Side-chain substitutions in a minibinder against a Comamonadaceae recombinase

A phenylalanine, set among leucines and further aromatic residues on a helix of the target, was the most distinctive residue of the binding site. The target was a recombinase family protein from Comamonadaceae, possibly a single domain of it, and the starting design was an 86-residue minibinder that met it with two helices and a loop. All structures and effects on binding were computed, and none was measured.

Target sequence: MTVWGYARVSTLEQNTAAQMAAFRRAGIDRVIQEKRSAVKDRPELEKLLARLQAGDVLVVYKLDRLARSVSHFVKVFDALKAKGVGFRSLTEAIETDTAQGRMFVHLLTAFAEFERELIRERCLAGQRAARAAGKTWGRKH

Starting binder sequence: MSEEEEEERILKMAEKAIKKVIETYKKEARRRGRKSLSREELRTLGKRMSIALDLLFQKGRISFSVYIKALDLARKLLEKEAEEKD

Folding the sequences together gives this model.
Amino acid sequence: MTVWGYARVSTLEQNTAAQMAAFRRAGIDRVIQEKRSAVKDRPELEKLLARLQAGDVLVVYKLDRLARSVSHFVKVFDALKAKGVGFRSLTEAIETDTAQGRMFVHLLTAFAEFERELIRERCLAGQRAARAAGKTWGRKH
Amino acid sequence: MSEEEEEERILKMAEKAIKKVIETYKKEARRRGRKSLSREELRTLGKRMSIALDLLFQKGRISFSVYIKALDLARKLLEKEAEEKD
């Protein structure tokens, strides 16, 4: 069973050094790094998720380094659970292979539902505003 | 819909999520043979909900005003839970 670190890093070595130091203090030697703020995809994360086996553990420095939304966190956690893979965050001190960690995932699921509703509400409001503005809109905007 | 009406609607949606979370944690405590959440458990739950609300704020899903009011709402609901067991 293998413990894998994942670090989303910038080209600035100082930010990378802080994350790597935290992994070393936690005794985590196998760290996959992904450099690219301009890339919307996370190909190295996807490769790692596909490679993980039951009993393995994925570790991140901080939750905001992993995912771009609460819904994305839930999708990652669901995928890890389906594979029997544990998750830990060093900064938030969360471990999904504990009862408390599993409860945190349930909490995030409720907030992901809230997030999805917010996005739908904003989309509907934008559509309404576009229709209201349509008489003056056609030139450029 | 006015900005004030939209904010109230969003806070009602946030309250629904917060209440669902609190009830889920209470059900787990009952499953383990406890009648209520301890003060330490409530404090931990509050911190975890603040993490989720902060993620929503940082990702631009809620305004700063909504974020602050939702944090206060979560705190008040958790305080109510602590009082109901005394």
């Amino acid at each position: 069973m293998t413990v894998w670190g994942y670090a989303r890093v910038s080209t600035l070595e100082q930010n990378t050094a802080a994350q790597m130091a935290a992994f070393r203090r936690a005794g985590i030697d196998r760290v996959i790094q992904e450099k690219r703020s301009a890339v919307k995809d996370r190909p190295e994360l996807e490769k790692l998720l596909a490679r993980l086996q039951a009993g393995d553990v994925l570790v991140v420095y901080k939750l905001d380094r992993l995912a771009r939304s609460v819904s994305h966190f839930v999708k990652v956690f669901d995928a890890l659970k389906a594979k029997g893979v544990g998750f830990r965050s060093l900064t938030e001190a969360i471990e999904t292979d504990t009862a408390q960690g599993r409860m945190f995932v349930h909490l995030l699921t409720a907030f992901a539902e809230f997030e999805r509703e917010l996005i739908r509400e904003r989309c509907l409001a934008g559509q309404r505003a576009a229709r209201a503005a349509g008489k003056t809109w056609g030139r450029k905007h | 819909m006015s900005e004030e009406e939209e904010e109230e609607r969003i806070l009602k949606m946030a309250e629904k999520a917060i209440k669902k979370v609190i009830e889920t944690y209470k059900k787990e405590a009952r499953r383990r043979g406890r009648k209520s959440l301890s003060r330490e458990e409530l404090r931990t739950l509050g911190k975890r909900m603040s993490i989720a609300l902060d993620l929503l704020f940082q990702k631009g899903r809620i305004s700063f005003s909504v974020y602050i009011k939702a944090l206060d709402l979560a705190r008040k609901l958790l305080e109510k839970e602590a009082e109901e067991k005394d």

Each mutant was made from, and compared with, the best design so far, called the baseline. Substitutions always refer to binder residues.

(1) I10V shortened a residue in the binder's first helix that packed against target F114 and L118. Predicted binding was essentially unchanged. Valine reached both partners, so the extra carbon of isoleucine appeared dispensable.

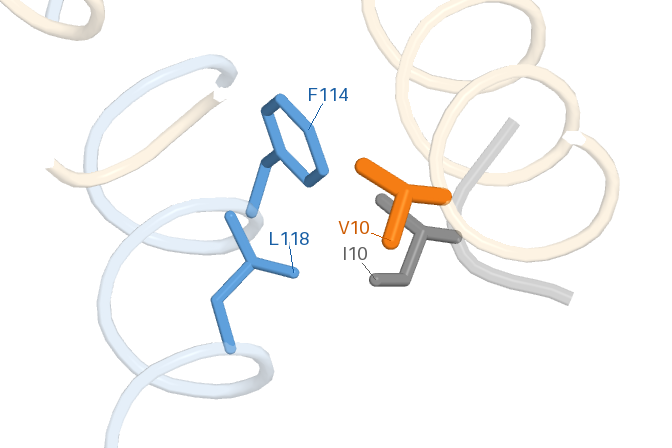
I10V beside target F114 and L118, with the old side chain in gray, the new one in orange and target residues in blue. In every panel, a dashed line is a polar contact in that particular model; the description keeps to bonds found in a majority of the models.

(2) R9K+M49R altered a salt bridge to target E121 and a second-helix methionine lying against target L107 and F111. Predicted affinity fell, and the mutant was discarded. K9 kept the bridge and R49 reached the same partners, but binder I18 lost target F111 and binder Y25 lost target L107. Placing a charge in this nonpolar patch was the likelier cause, although neither substitution was tested alone.

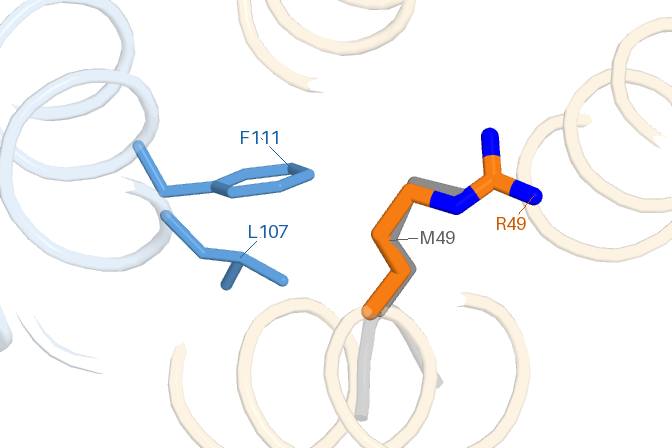
M49R with target L107 and F111.

(3) In Y25F+R61I, the original tyrosine touched target M103 and L107 and hydrogen-bonded to the M103 backbone, while the loop arginine touched target E115 and I119 and formed a salt bridge with E115. The mutant scored about level with the baseline and was not retained. Both positions kept their packing, and I61 made a backbone hydrogen bond to target R122. Neither lost polar interaction seemed essential.

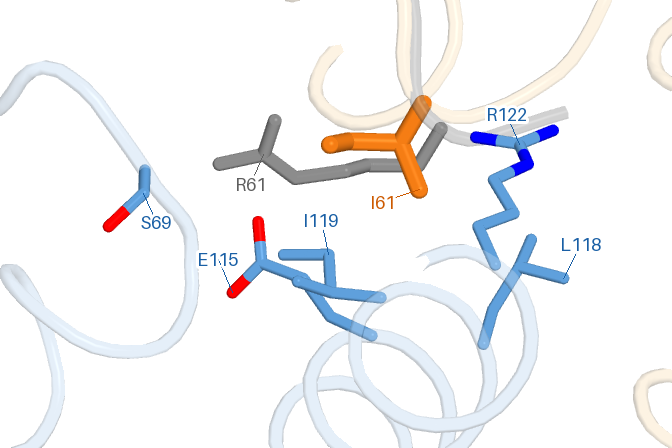
R61I with target E115, I119 and R122.

(4) V21E put an acid in place of a first-helix valine resting on target L107 and F111. The mutant was predicted to bind far worse. No reliable bound arrangement emerged, so its contacts could not be read. Burying a carboxylate against nonpolar side chains would be costly, which plausibly explained the loss.

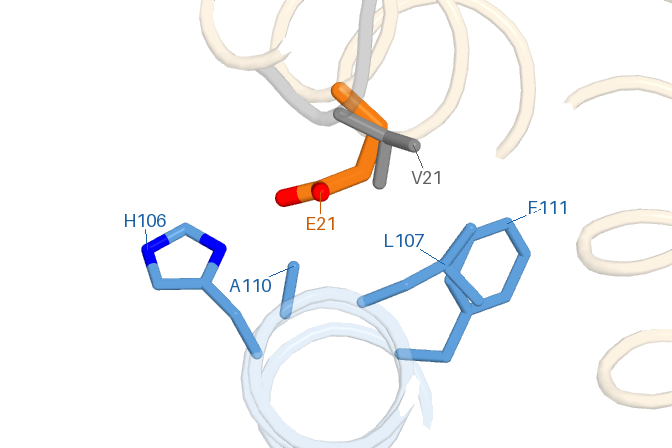
V21E with target L107, A110 and F111.

(5) R61Y exchanged the loop arginine, with its packing on target E115 and I119 and its bridge to E115, for an aromatic residue. Predicted affinity hardly moved, and the baseline stood. Tyrosine preserved the packing and bonded through the backbone to target R122, while binder I62 gained target L118. Position 61 evidently did not need a positive charge.

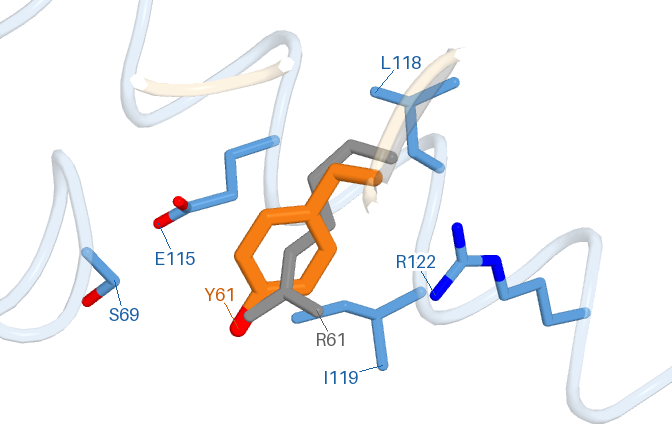
R61Y with target E115, L118, I119 and R122.

(6) K59F replaced a lysine at the end of the second helix that touched only target R68. Predicted affinity rose, and this mutant became the baseline. The ring contacted target D64, A67, R68, S69, V70 and F73, spanning a loop and the helical residues on either side. It probably filled a partly nonpolar recess that lysine had left vacant, while also removing a positive charge from beside R68.

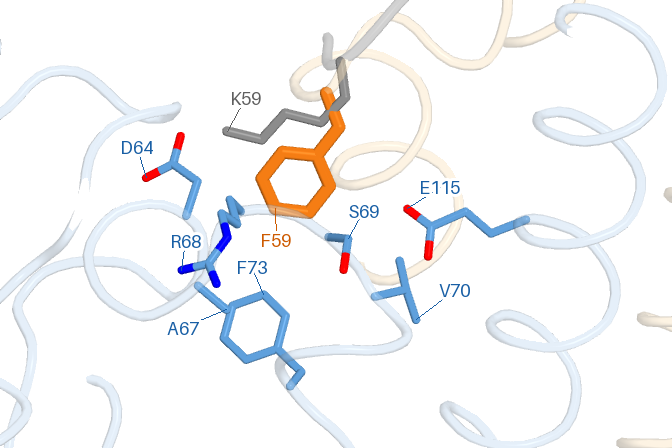
K59F with target D64, A67, R68, S69, V70 and F73.

(7) K20R+Y25W enlarged two first-helix residues. The lysine had touched target A110 and bridged to E113, and the tyrosine had packed on target M103 and L107, with a hydrogen bond to the M103 backbone. Predicted binding stayed much the same, and neither substitution was kept. R20 retained only the salt bridge and W25 only the packing on M103, while binder R48 lost its bond to the backbone of target Q100. These interactions may have contributed little.

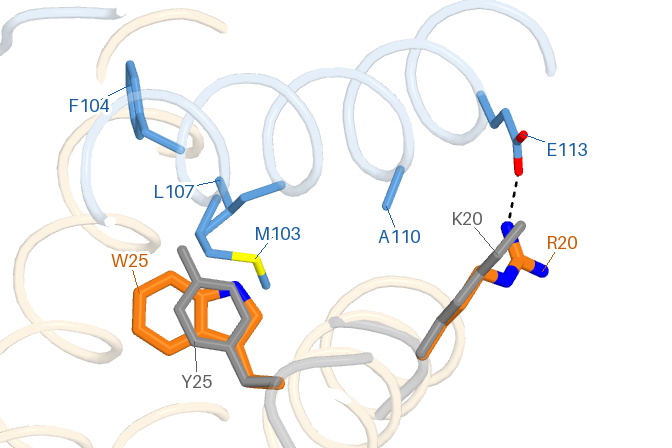
K20R+Y25W with target M103, L107, A110 and E113.

(8) K16D reversed the charge of a first-helix residue paired with target E117. The mutant scored on a par with the baseline, which remained in place. Aspartate made no persistent contact with the target, suggesting that the original bridge was worth little, as is common for solvent-exposed ion pairs.

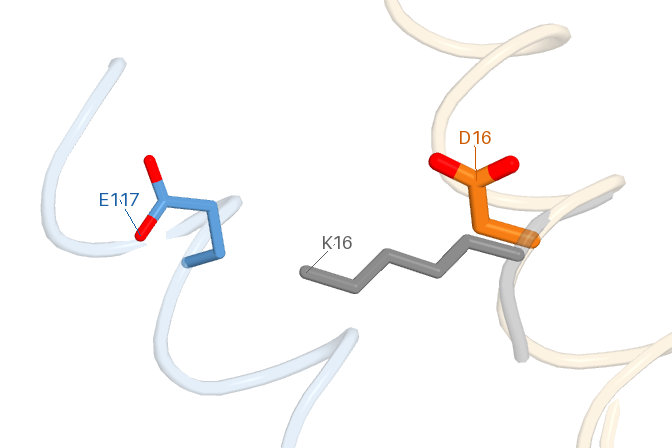
K16D with target E117.

(9) K20Y+L55P changed the lysine touching target A110 and E113, together with a second-helix leucine packed against target L63, D64 and F73. Predicted binding was reduced, so both were dropped. Y20 kept only A110, P55 kept only F73, and binder F59 lost target A67 and V70. Proline may have distorted the helix that positioned F59, though the missing bridge to E113 could also have contributed.

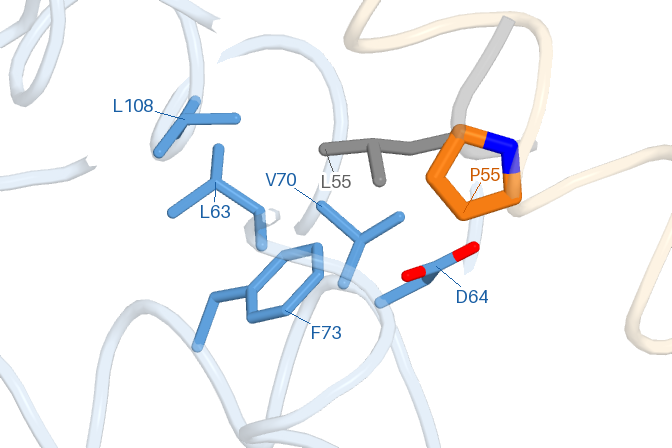
L55P with target L63, D64, V70 and F73.

(10) L55E changed that leucine alone, introducing an acid where it had met target L63, D64 and F73. The mutant scored below the baseline and was set aside. Glutamate formed a salt bridge with target K62, but gave up the leucine's packing and lay close to the acidic target residues D64 and E92. One new ion pair apparently could not repay the repulsion and the lost nonpolar contact.

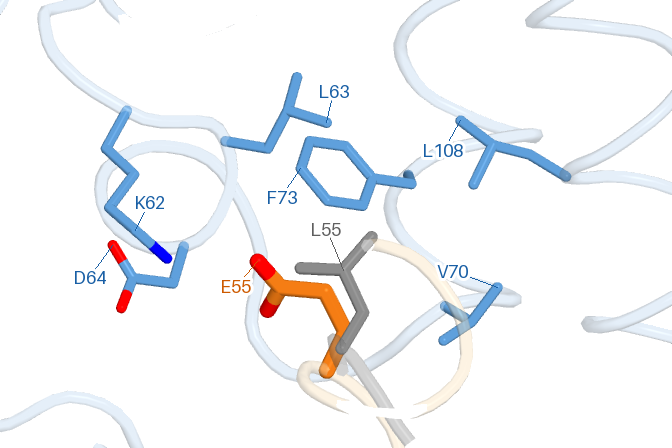
L55E with target K62, L63, D64 and F73.

(11) I18M+F59K replaced a first-helix isoleucine on target F111 and the phenylalanine spanning target D64, A67 to V70, and F73. Predicted affinity was lower, and the baseline was kept. M18 only grazed F111. K59 touched R68 and bonded to the A67 backbone, but sat near the positive charges of target R8 and R42. Given mutant 6, the return to lysine could have accounted for the decline by itself.

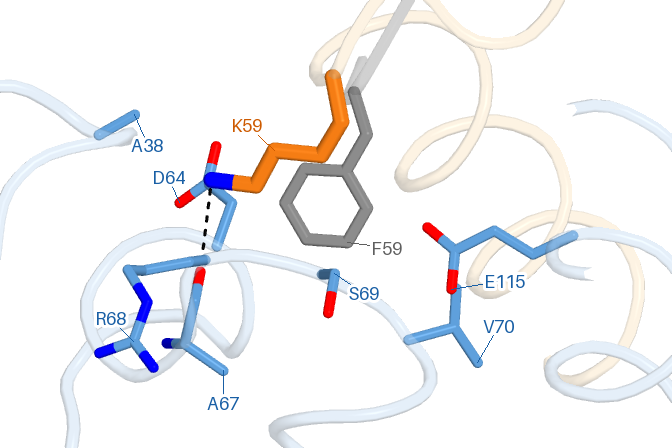
F59K with target D64, A67, R68, S69 and V70.

(12) A17T+F59K paired the same removal of the ring from the recess around target V70 with a change to a first-helix alanine touching target F111 and F114. This mutant was predicted to bind worse and was not carried forward. T17 added target A110 to its partners. K59 bonded to the backbone of target D64 and A67, yet missed V70 and F73 and again approached target R8. Those hydrogen bonds seemed a poor replacement for the ring, while the effect of threonine remained unresolved.

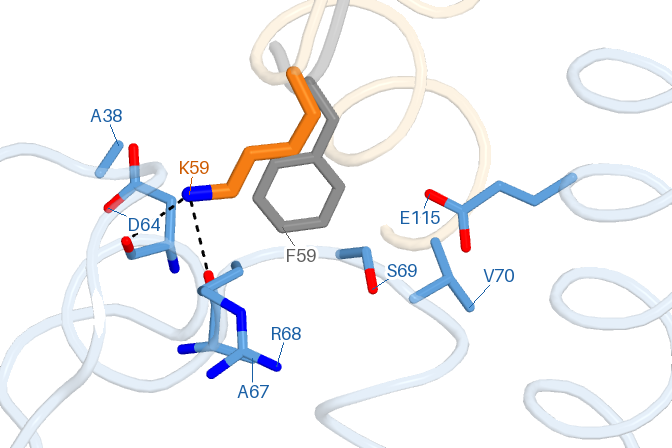
F59K with target D64, A67, R68 and V70.

(13) R48Y+R61L removed two arginines. R48, in the second helix, had touched target Q100 and F104 and bonded to the Q100 backbone, whereas R61 had met target E115 and I119, close to the like charge of R122. Predicted binding was about unchanged, leaving the baseline as it was. Y48 kept the old interactions and added target M103, while L61 touched E115 and made a backbone bond to R122. Gains and losses elsewhere, including a shift of M103 contacts from binder E28 to T44 and L45, may have cancelled out.

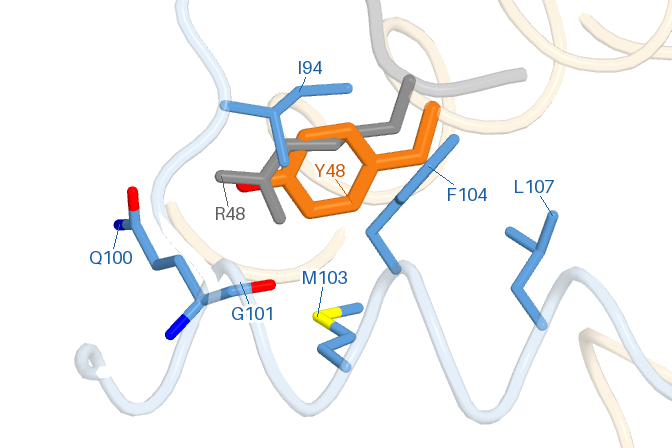
R48Y with target Q100, M103 and F104.

(14) I51L+R61K made conservative changes to a second-helix isoleucine on target E92 and F104 and to the arginine bridging to target E115. Predicted affinity held roughly steady, and the pair was not adopted. L51 kept both partners, as might be expected of an isomer. K61 touched E115 without a salt bridge and bonded through the backbone to target R122, a further sign of tolerance in this loop.

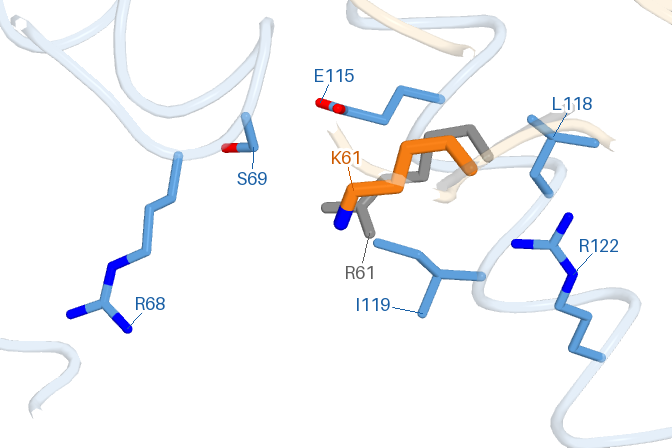
R61K with target E115, I119 and R122.

(15) I51Y+R61Y placed tyrosines at the same two sites, previously in contact with target E92 and F104 and with target E115 and I119, respectively. Predicted affinity fell, and the baseline was retained. Y51 hydrogen-bonded to E92 and reached target L63 but left F104, and binder L55 traded target D64 for V70. Y61 made the same contacts as in mutant 5, where it was neutral, so the bulk of tyrosine at position 51 was the more probable cause.

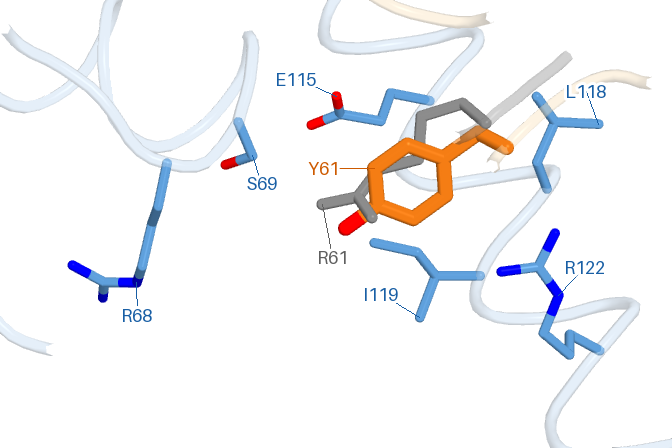
R61Y with target E115, I119 and R122.

(16) I10V, which trimmed the isoleucine on target F114 and L118, was tested again on the baseline carrying F59. Predicted binding showed no clear change, and isoleucine stayed. Valine once more held both contacts, consistent with either branched residue sufficing here.

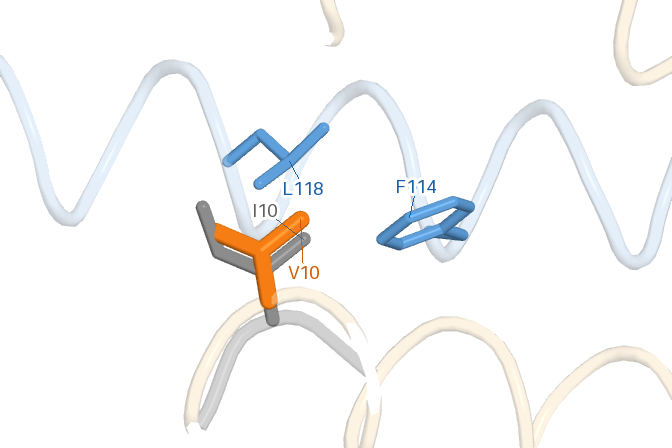
I10V with target F114 and L118.

(17) I51V+F59L shrank the isoleucine on target E92 and F104 and the ring in the recess around target V70. The mutant scored about the same as the baseline and did not displace it. V51 kept only E92, and L59 only target R68 and S69. Meanwhile, binder D54, L55 and Q58 gained contacts with target K62, V70 and D64, respectively. These may have compensated, so an aromatic ring at position 59 did not appear strictly necessary.

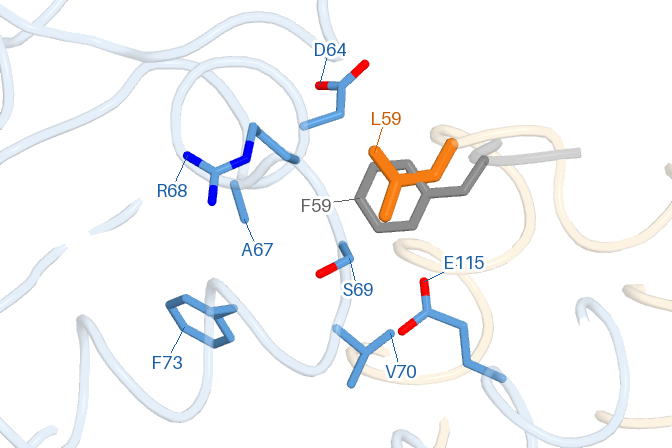
F59L with target R68, S69, V70 and F73.

(18) R48H+M49L altered neighbors in the second helix, the arginine on target Q100 and F104 and the methionine on target L107 and F111. Predicted binding was improved, and the mutant became the new baseline. Both positions kept their packing partners, although H48 lacked the bond to the Q100 backbone. Binder T44 now touched and hydrogen-bonded to Q100, and binder L56 gained target F111, while binder I10 lost target F114. Shorter side chains may have let the helix settle more closely, but their separate contributions were unknown.

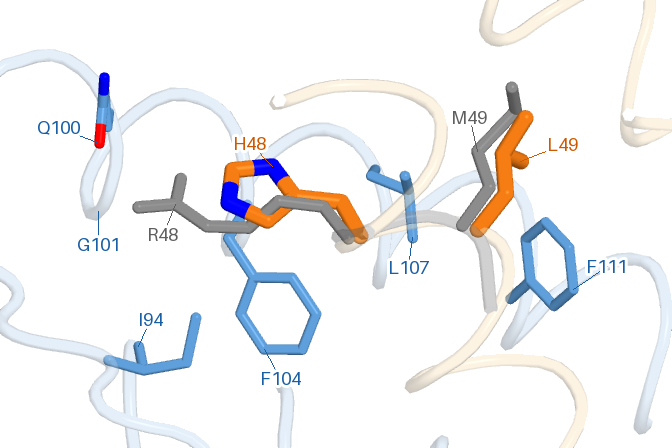
R48H+M49L with target Q100, F104, L107 and F111.

Mutant 18 was the best design overall. It carried R48H+M49L+K59F, had a confidently modelled interface and was predicted to bind far better than the starting design.

Final binder sequence: MSEEEEEERILKMAEKAIKKVIETYKKEARRRGRKSLSREELRTLGKHLSIALDLLFQFGRISFSVYIKALDLARKLLEKEAEEKD

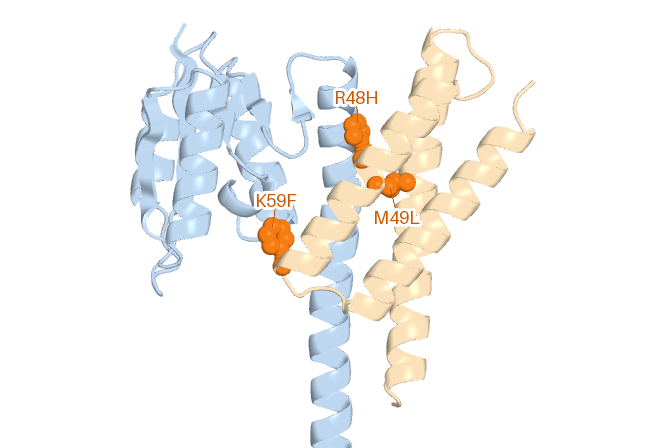
The final complex, with the target in pale blue, the binder in pale orange and the side chains that differ from the start as orange spheres.

Overall, the predictions favored a binder that covered two largely nonpolar regions. The first, around target L107, F111 and F114, was met by small or aliphatic residues at binder positions 17, 21, 49, 52, 53 and 56, with L49 and the neighboring H48 favored as a pair. The second, around target L63, V70 and F73, suited leucine at binder position 55 and phenylalanine at 59, where leucine was tolerated alongside I51V. Between them, binder position 51 accepted aliphatic side chains of modest size.

Binder positions 10, 16, 25 and 61 were permissive, and the salt bridges from 16 and 61 were dispensable in the models. The predictions argued most clearly against glutamate at 21 or 55 and lysine at 59. With less certainty, because they were tested only in pairs, they also disfavored arginine at 49, tyrosine at 51 and proline at 55.